Fitting a minibinder to a strand and a helix end on a peptidase A2 domain

This site asks a binder to handle several kinds of chemistry at once. An exposed strand offers backbone hydrogen bonds, with an arginine nearby. Beside it, a helix ends in a mixture of greasy side chains, glutamates and free carbonyls. A binder has to cover the nonpolar patches without stranding the polar groups between them.

The target is a peptidase A2 domain-containing protein from Chloroflexota, or possibly one domain of it: MGTFSVALHVGDIAGGQFVQVEALVDTGSSDTVLPREILEGLGITAVDRFAYSLADETVVEYDVGEARLRLDGRERTTQVVFGPQGVTPLLGATTLQLFHLGVDPLQEQLVPVTGLLKLAQRAVSGKAIGS

The starting design is a 94-residue minibinder: RRRFIFGNGLIIERRESGIIFSRKIDGRSFRALLINRRVYLWDEDEDAFVPLTPENSELYDEIMSILDEYDLENLSDDEAEELGRRIIDAIARQ

The predicted pose of the binder on its target:
């Protein structure tokens, strides 16, 4: 599961200049984690700080910021965690959901998934207008 | 973040912890990003800075040797110009 990586492009939300990283796909992590030096090298600044529970259940606080991510032919701005220097980049569950991607563990690849909305659909003149 | 343009056409953009070097040579654009001791080369196909890895051993070794000549944490603007010129020249020879 956490044994395959994908190319992920990371850029500043205003600059449009992307850096490619190899990110380990990790649905066990809520947020995408990137090395602090890469985010700072792109000019991304921390805007908040949150507590995270690590794999050993230790609770630590990390700075977070916003980055433009390019993945699967799409671009989205999302929160990223300022990880320790040199940390292996992790592609987290929130980012996968944002890109409507899931994990195929047998093929070790990302695959499209259908998002979930619990919206009640209303008929208008015999046509559906929601999902 | 500060941008400088030198007489040889080298453009340097200095950020808090990164430096972008850019130069056109014979109509071709060459760009590199330096973060600490990691170098990323602009790849037109990826539309991104892609890390220079040891698999490109001659270029990698040359660039790492160049970096060893500088104090990257206390790099002056003149040193950054010299460093950028040498990195771009090494890339352009490939």
């Amino acid at each position: 599961m956490g044994t395959f990586s994908v190319a992920l492009h990371v850029g500043d939300i205003a600059g449009g200049q992307f850096v490619q990283v190899e990110a380990l796909v990790d649905t066990g992590s809520s947020d995408t984690v990137l090395p602090r030096e890469i985010l700072e090298g792109l000019g991304i600044t921390a805007v908040d700080r949150f507590a995270y529970s690590l794999a050993d259940e230790t609770v630590v606080e990390y700075d977070v910021g916003e980055a433009r991510l390019r993945l699967d032919g799409r671009e989205r701005t999302t929160q990223v965690v300022f990880g320790p220097q040199g940390v292996t980049p992790l592609l987290g569950a929130t980012t996968l959901q944002l890109f409507h991607l899931g994990v195929d563990p047998l093929q070790e690849q990302l695959v499209p998934v259908t998002g979930l909305l619990k919206l009640a659909q209303r008929a208008v003149s015999g046509k559906a207008i929601g999902s | 973040r500060r941008r400088f343009i030198f007489g040889n056409g080298l453009i340097i953009e200095r950020r808090e912890s990164g430096i972008i070097f850019s130069r056109k040579i014979d109509g071709r654009s060459f760009r590199a990003l330096l973060i600490n001791r990691r170098v990323y080369l602009w790849d037109e196909d990826e539309d991104a800075f892609v890390p220079l890895t040891p698999e490109n051993s001659e270029l990698y070794d040359e660039i790492m040797s160049i970096l060893d000549e500088y104090d990257l944490e206390n790099l002056s603007d003149d040193e950054a110009e010299e460093l950028g010129r040498r990195i771009i020249d090494a890339i352009a020879r490939q």

All structures and outcomes here come from computation, and none has been measured experimentally.

At the start, binder F49 pairs its backbone with target F18 and Q20. Binder Y40 and F49 lie against target V19, A48 against H9 and F18, and V50 and P51 against Q20. Binder E46 and D47 hydrogen-bond to target R70 through their backbones, and D47 adds a salt bridge. At the target's helix, binder I35 rests on E37, I38 and G41, while R15 and S17 bond to the backbone of L42 and G41, respectively. Each variant is made from the best design so far and compared with it, and every swap is in the binder.

The first variant, R1H/I35F, ranks far lower. The model cannot place it reliably, so there are no new contacts to read. Binder R1 only grazed target L42 and G43, whereas I35 sat directly on the helix. A phenyl ring may be too bulky there, though the swaps are not tested apart.

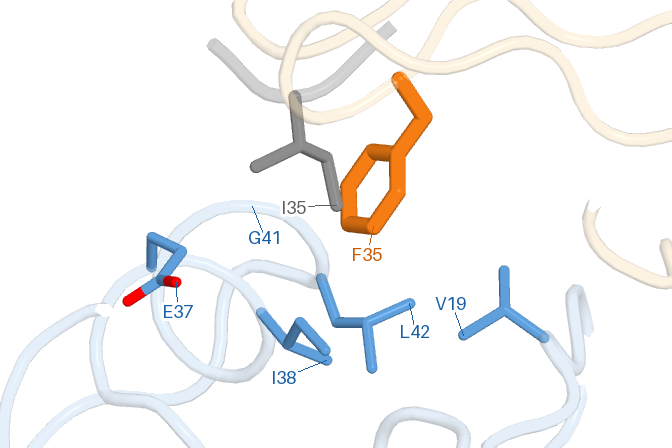
I35F near target V19, E37, I38, G41 and L42, with the old side chain gray, the new one orange and target residues blue. These views use one predicted model apiece and draw its polar contacts as dashes; the text goes by what most predictions agree on, which may be fewer bonds.

R31A/I35H is also a much poorer predicted binder, with no dependable docking. Binder R31 had little more than a brush with target Q17. Suspicion again falls on position 35, where a polar ring replaces the aliphatic side chain covering target I38 and G41.

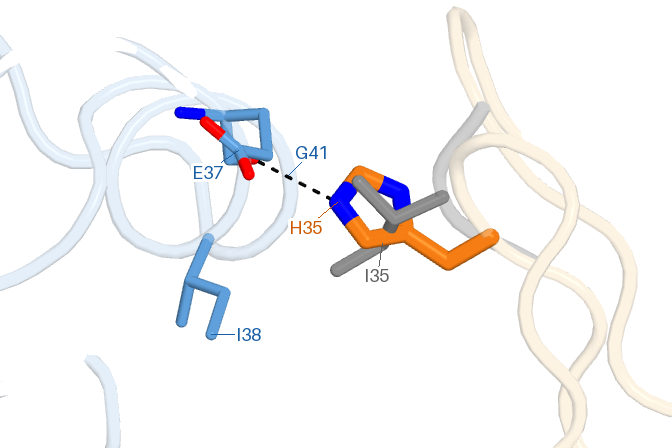
I35H beside target E37, I38 and G41.

With Y40Q/E46N, the modelled interface deteriorates sharply and its geometry becomes uncertain. Binder E46 held target R70 through its backbone, which asparagine could do too, although the negative charge is gone. Glutamine is probably a poor substitute for the ring of binder Y40 over target V19.

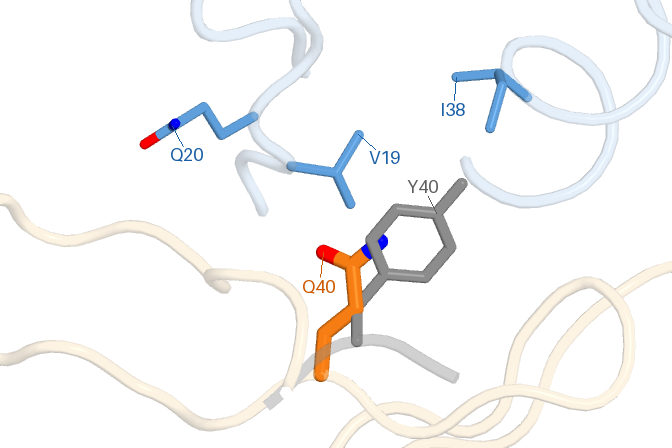
Y40Q with target V19, Q20 and I38.

E46D/A48R is far less likely to bind, by the model, which finds no convincing arrangement for it. Aspartate keeps the charge at binder position 46. The more drastic swap replaces the methyl group tucked against target H9 and F18 with a long cation, which could crowd them and repel target R70.

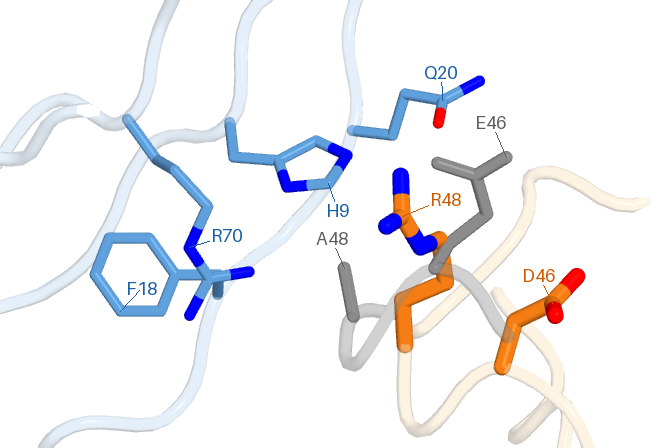
A48R and E46D laid onto the earlier design's pose, near target H9, F18, Q20 and R70.

A48Y/V50T is predicted to destabilize the complex severely, leaving no trustworthy pose. Tyrosine needs much more room than alanine beside target H9 and F18. Threonine keeps the shape of binder V50 but makes its contact with target Q20 more polar, so either swap could contribute.

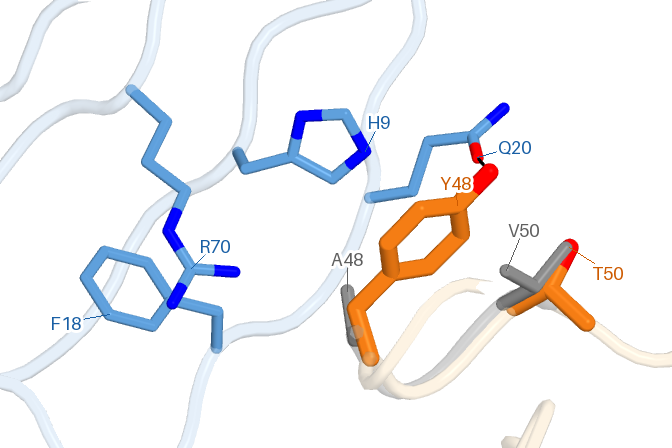
A48Y and V50T facing target H9, F18, Q20 and R70.

D47S/A48H ranks much lower too, and cannot be positioned with confidence. Serine cannot make the salt bridge that binder D47 had with target R70, and histidine puts a ring where alanine fitted. Lost charge and added bulk are both plausible causes.

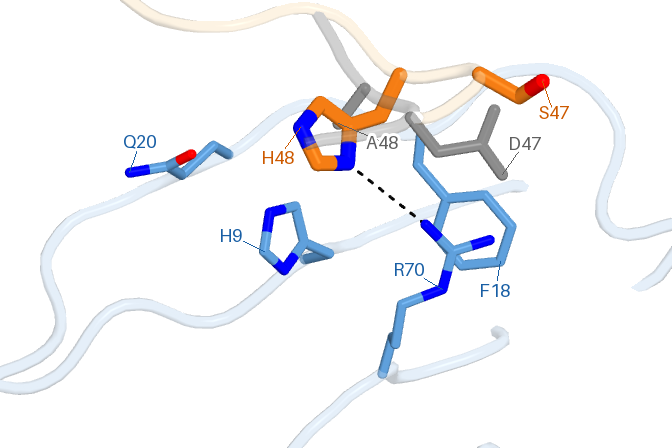
A48H and D47S alongside target H9, F18, Q20 and R70.

For D47P/A48Y, the modelled interface again deteriorates badly, with no settled placement. Proline removes both the carboxylate and the backbone NH at binder position 47 and may distort the strand. Every enlargement of A48 so far has gone with a large loss, which suggests a tight space, although each came with a second swap.

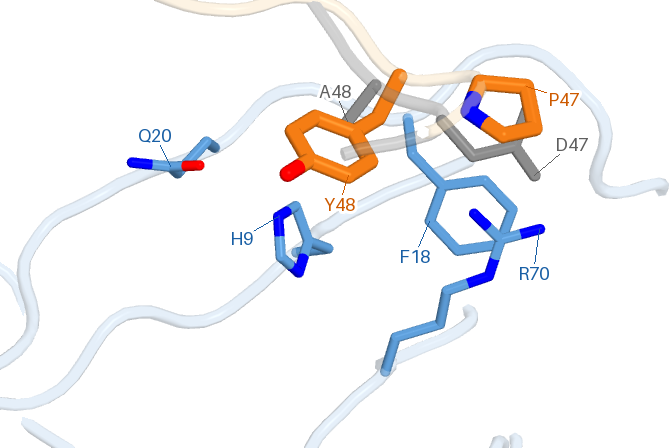
A48Y and D47P near target H9, F18, Q20 and R70.

R15H/Y40I is a far poorer predicted binder, and its position on the target is unresolved. Histidine lacks the reach of binder R15, which bonded to the backbone of target L42, and isoleucine removes the aromatic ring over target V19. This pair alone cannot tell us which matters more.

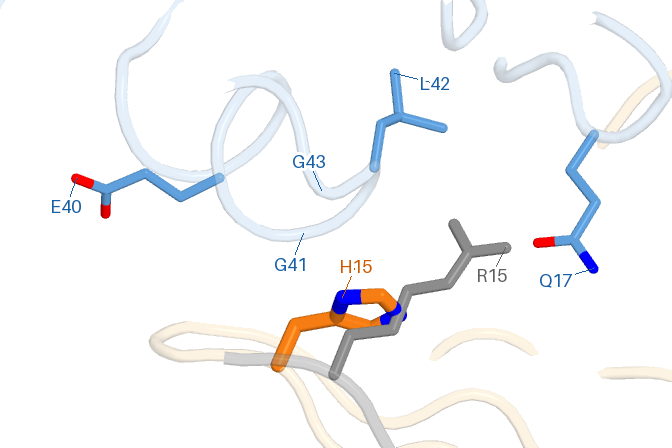
R15H with target Q17, E40, G41, L42 and G43.

R15L/I20S ranks about level with the starting design. Binder L15 gives up the contacts with target L42 and just skims G41, and S20 loses isoleucine's faint contact with target Q17. Binder S17 trades its bond to the G41 backbone for one to target E40, while binder N36 gains a bond to target Q85. These may compensate, and the arginine at 15 is evidently replaceable. The starting design stays in place.

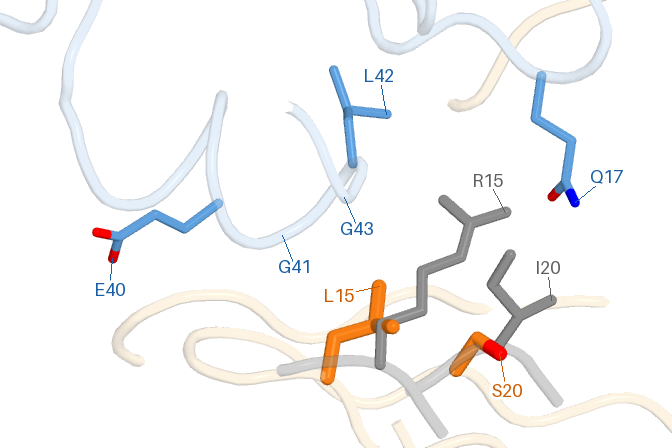
R15L and I20S near target Q17, E40, G41, L42 and G43.

E16K/P51N ranks higher and becomes the best design so far. Binder E16 made no lasting contact, but K16 lies against target E40 and forms a salt bridge with it. N51, meanwhile, loses the contact proline had with target Q20. Turning a like charge into an opposite one is the likelier source of the gain, though both swaps are carried forward.

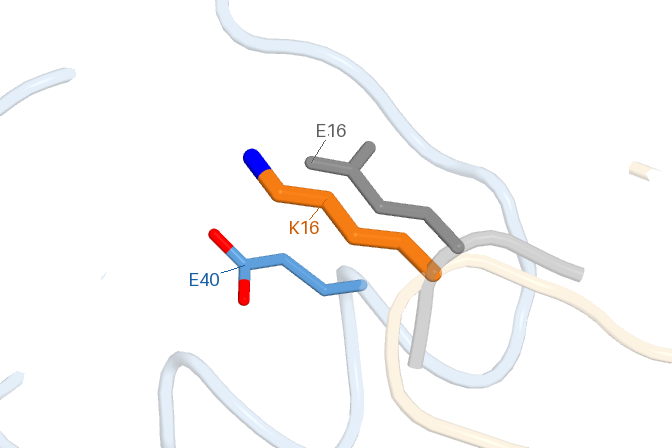
E16K beside target E40.

R15H/G18Y is predicted to destabilize the complex greatly, and no reliable pose emerges. In the best design so far, binder R15 bonds to the backbone of both target G41 and L42, and binder G18 just reaches G41. A tyrosine there could collide with the helix or strain a backbone shape that suits glycine, but its effect cannot be separated from the histidine's.

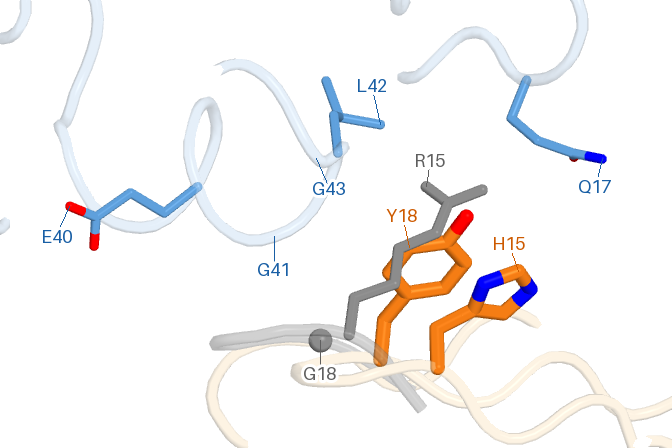
R15H and G18Y with target Q17, E40, G41, L42 and G43.

K16L/Y40F is less likely to bind, by the model. Binder L16 still leans on target E40 but cannot form the salt bridge. Binder F40 keeps the contact with target V19 and adds I38, so the lost charge pair looks the better explanation, although the missing tyrosine hydroxyl may also count.

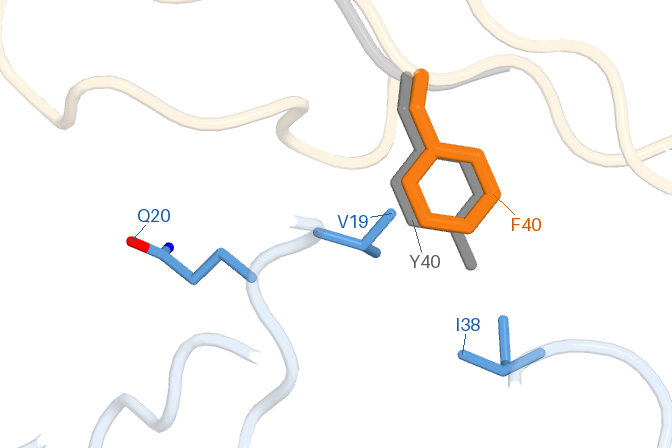
Y40F against target V19, Q20 and I38.

With R1K/I20E, the modelled interface deteriorates. Binder E20 gains a hydrogen bond to target Q17, but K1 loses the bond to the target G43 backbone that R1 makes in the best design so far. Binder R15 also lets go of target L42. The new bond apparently does not repay the looser hold on the helix end.

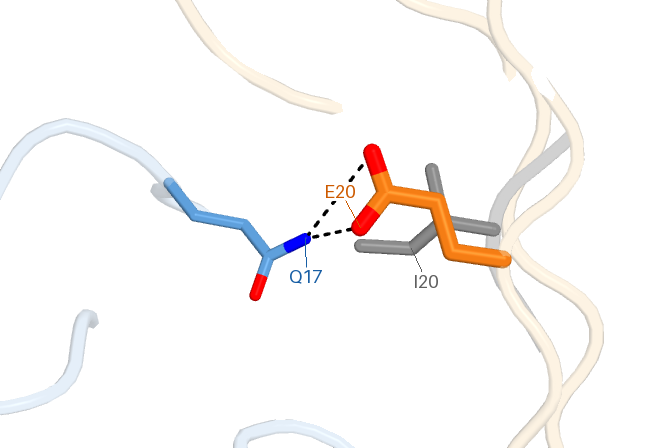
I20E next to target Q17.

R15H/S17N is a better predicted binder, and both swaps are kept in the new best design so far. Binder H15 exchanges arginine's backbone hydrogen bonds for close contact along target G41, L42 and G43. Binder N17 leaves serine's bonds to the backbone of target E37 and G41 to lie against E40 and hydrogen-bond to it. Binder L33 also comes into contact with target V19. Since histidine is accommodated here, the earlier losses with R15H probably owe more to Y40I and G18Y, unless the histidine depends on N17.

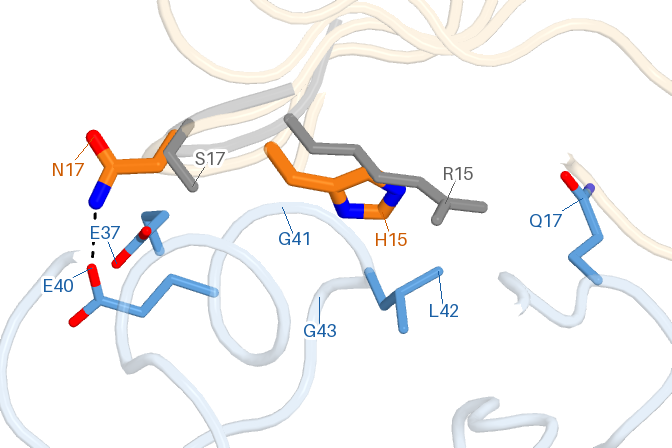
R15H and S17N among target Q17, E37, E40, G41, L42 and G43.

H15R/K16E, which restores two starting residues, ranks lower. Binder R15 regains its bond to the target L42 backbone, but E16 puts a negative charge close to target E40 in place of the salt bridge, and binder L33 leaves V19. The result fits a preference for positive charge at 16, without isolating it.

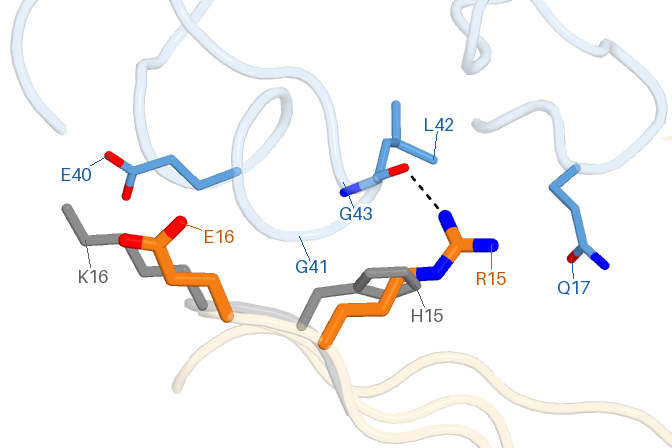
H15R and K16E near target Q17, E40, G41, L42 and G43.

N17A/N36L is predicted to destabilize the complex. Binder A17 still touches target E40 but has no side chain able to hydrogen-bond to it, and the contact between binder L33 and target V19 disappears. L36 sits more firmly on target E37 and Q85 than asparagine did, yet a greasy group probably gains little against such polar partners.

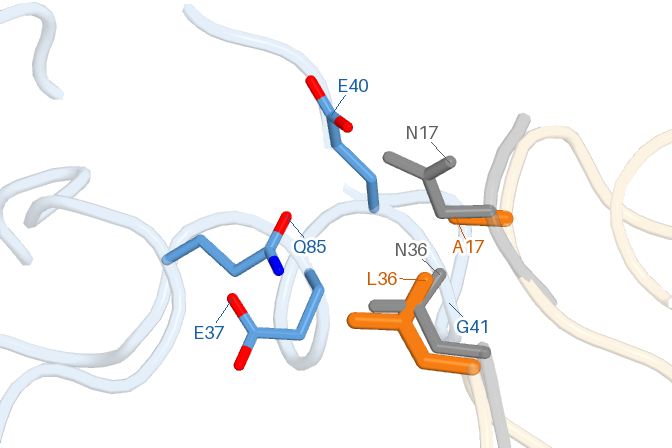
N17A and N36L with target E37, E40, G41 and Q85.

I35V/N56E leaves the modelled interface about as good as before and is not adopted. Binder V35 keeps target E37 but no longer reaches I38 or G41, and position 56 stays clear of the target with either residue. The lost contacts seem to cost little. Set beside the phenylalanine and histidine variants, this suggests that position 35 tolerates trimming better than a ring.

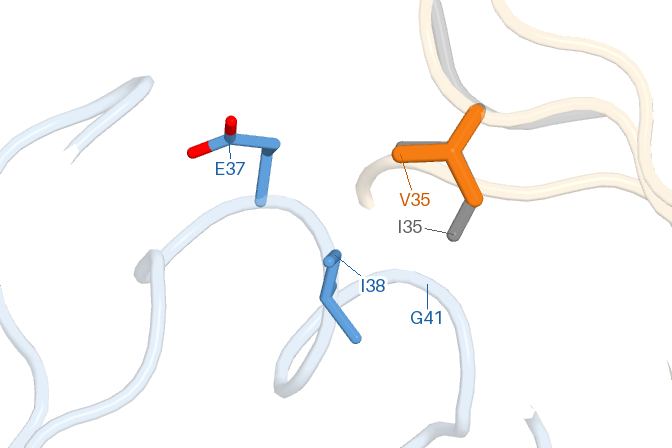
I35V beside target E37, I38 and G41.

E13D/F49I is much less likely to bind, by the model, and has no well-defined pose. Binder E13 was at the very margin of target Q17, while F49 paired with the target strand and covered V19. Isoleucine could in principle make the same backbone bonds, so the ring's shape may be what seats this strand, though E13D cannot be cleared.

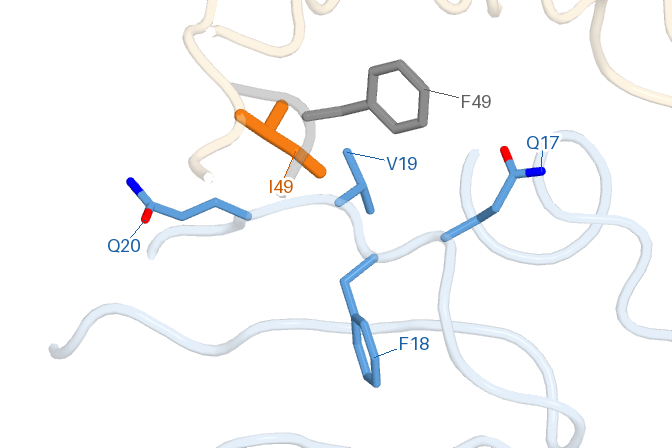
F49I laid onto the earlier design's pose, with target Q17, F18, V19 and Q20.

The best design overall carries R15H/E16K/S17N/P51N. It ranks far higher than the start, and its interface is predicted with confidence.

Its sequence is: RRRFIFGNGLIIERHKNGIIFSRKIDGRSFRALLINRRVYLWDEDEDAFVNLTPENSELYDEIMSILDEYDLENLSDDEAEELGRRIIDAIARQ

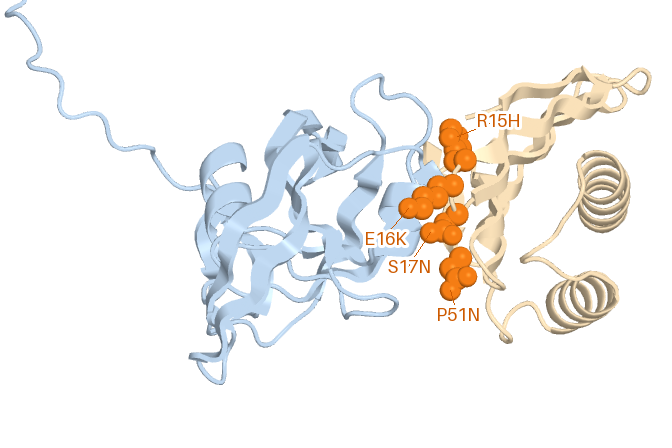
The whole final complex, with the target pale blue, the binder pale orange and the side chains that differ from the start shown as orange spheres.

Along the target's strand, the predictions favor keeping the backbone pairing of binder F49 with F18 and Q20, aromatic side chains at binder 40 and 49 over V19, and a small residue at binder 48 against H9 and F18. Binder L33 and V50 complete this surface, and the backbones of E46 and D47, with the D47 carboxylate, hold target R70. At the helix, they favor a branched aliphatic residue at binder 35, a positive charge at 16 and a hydrogen-bonding amide at 17, the last two both engaging target E40. Histidine at 15 fits along target G41 to G43 in that company.

The things to avoid, by the same predictions, are rings at binder 35, bulk at 18 or 48, loss of the rings at 40 or 49 or the acid at 47, and a negative charge facing target E40. Because the swaps all came in pairs, each of these preferences remains an inference.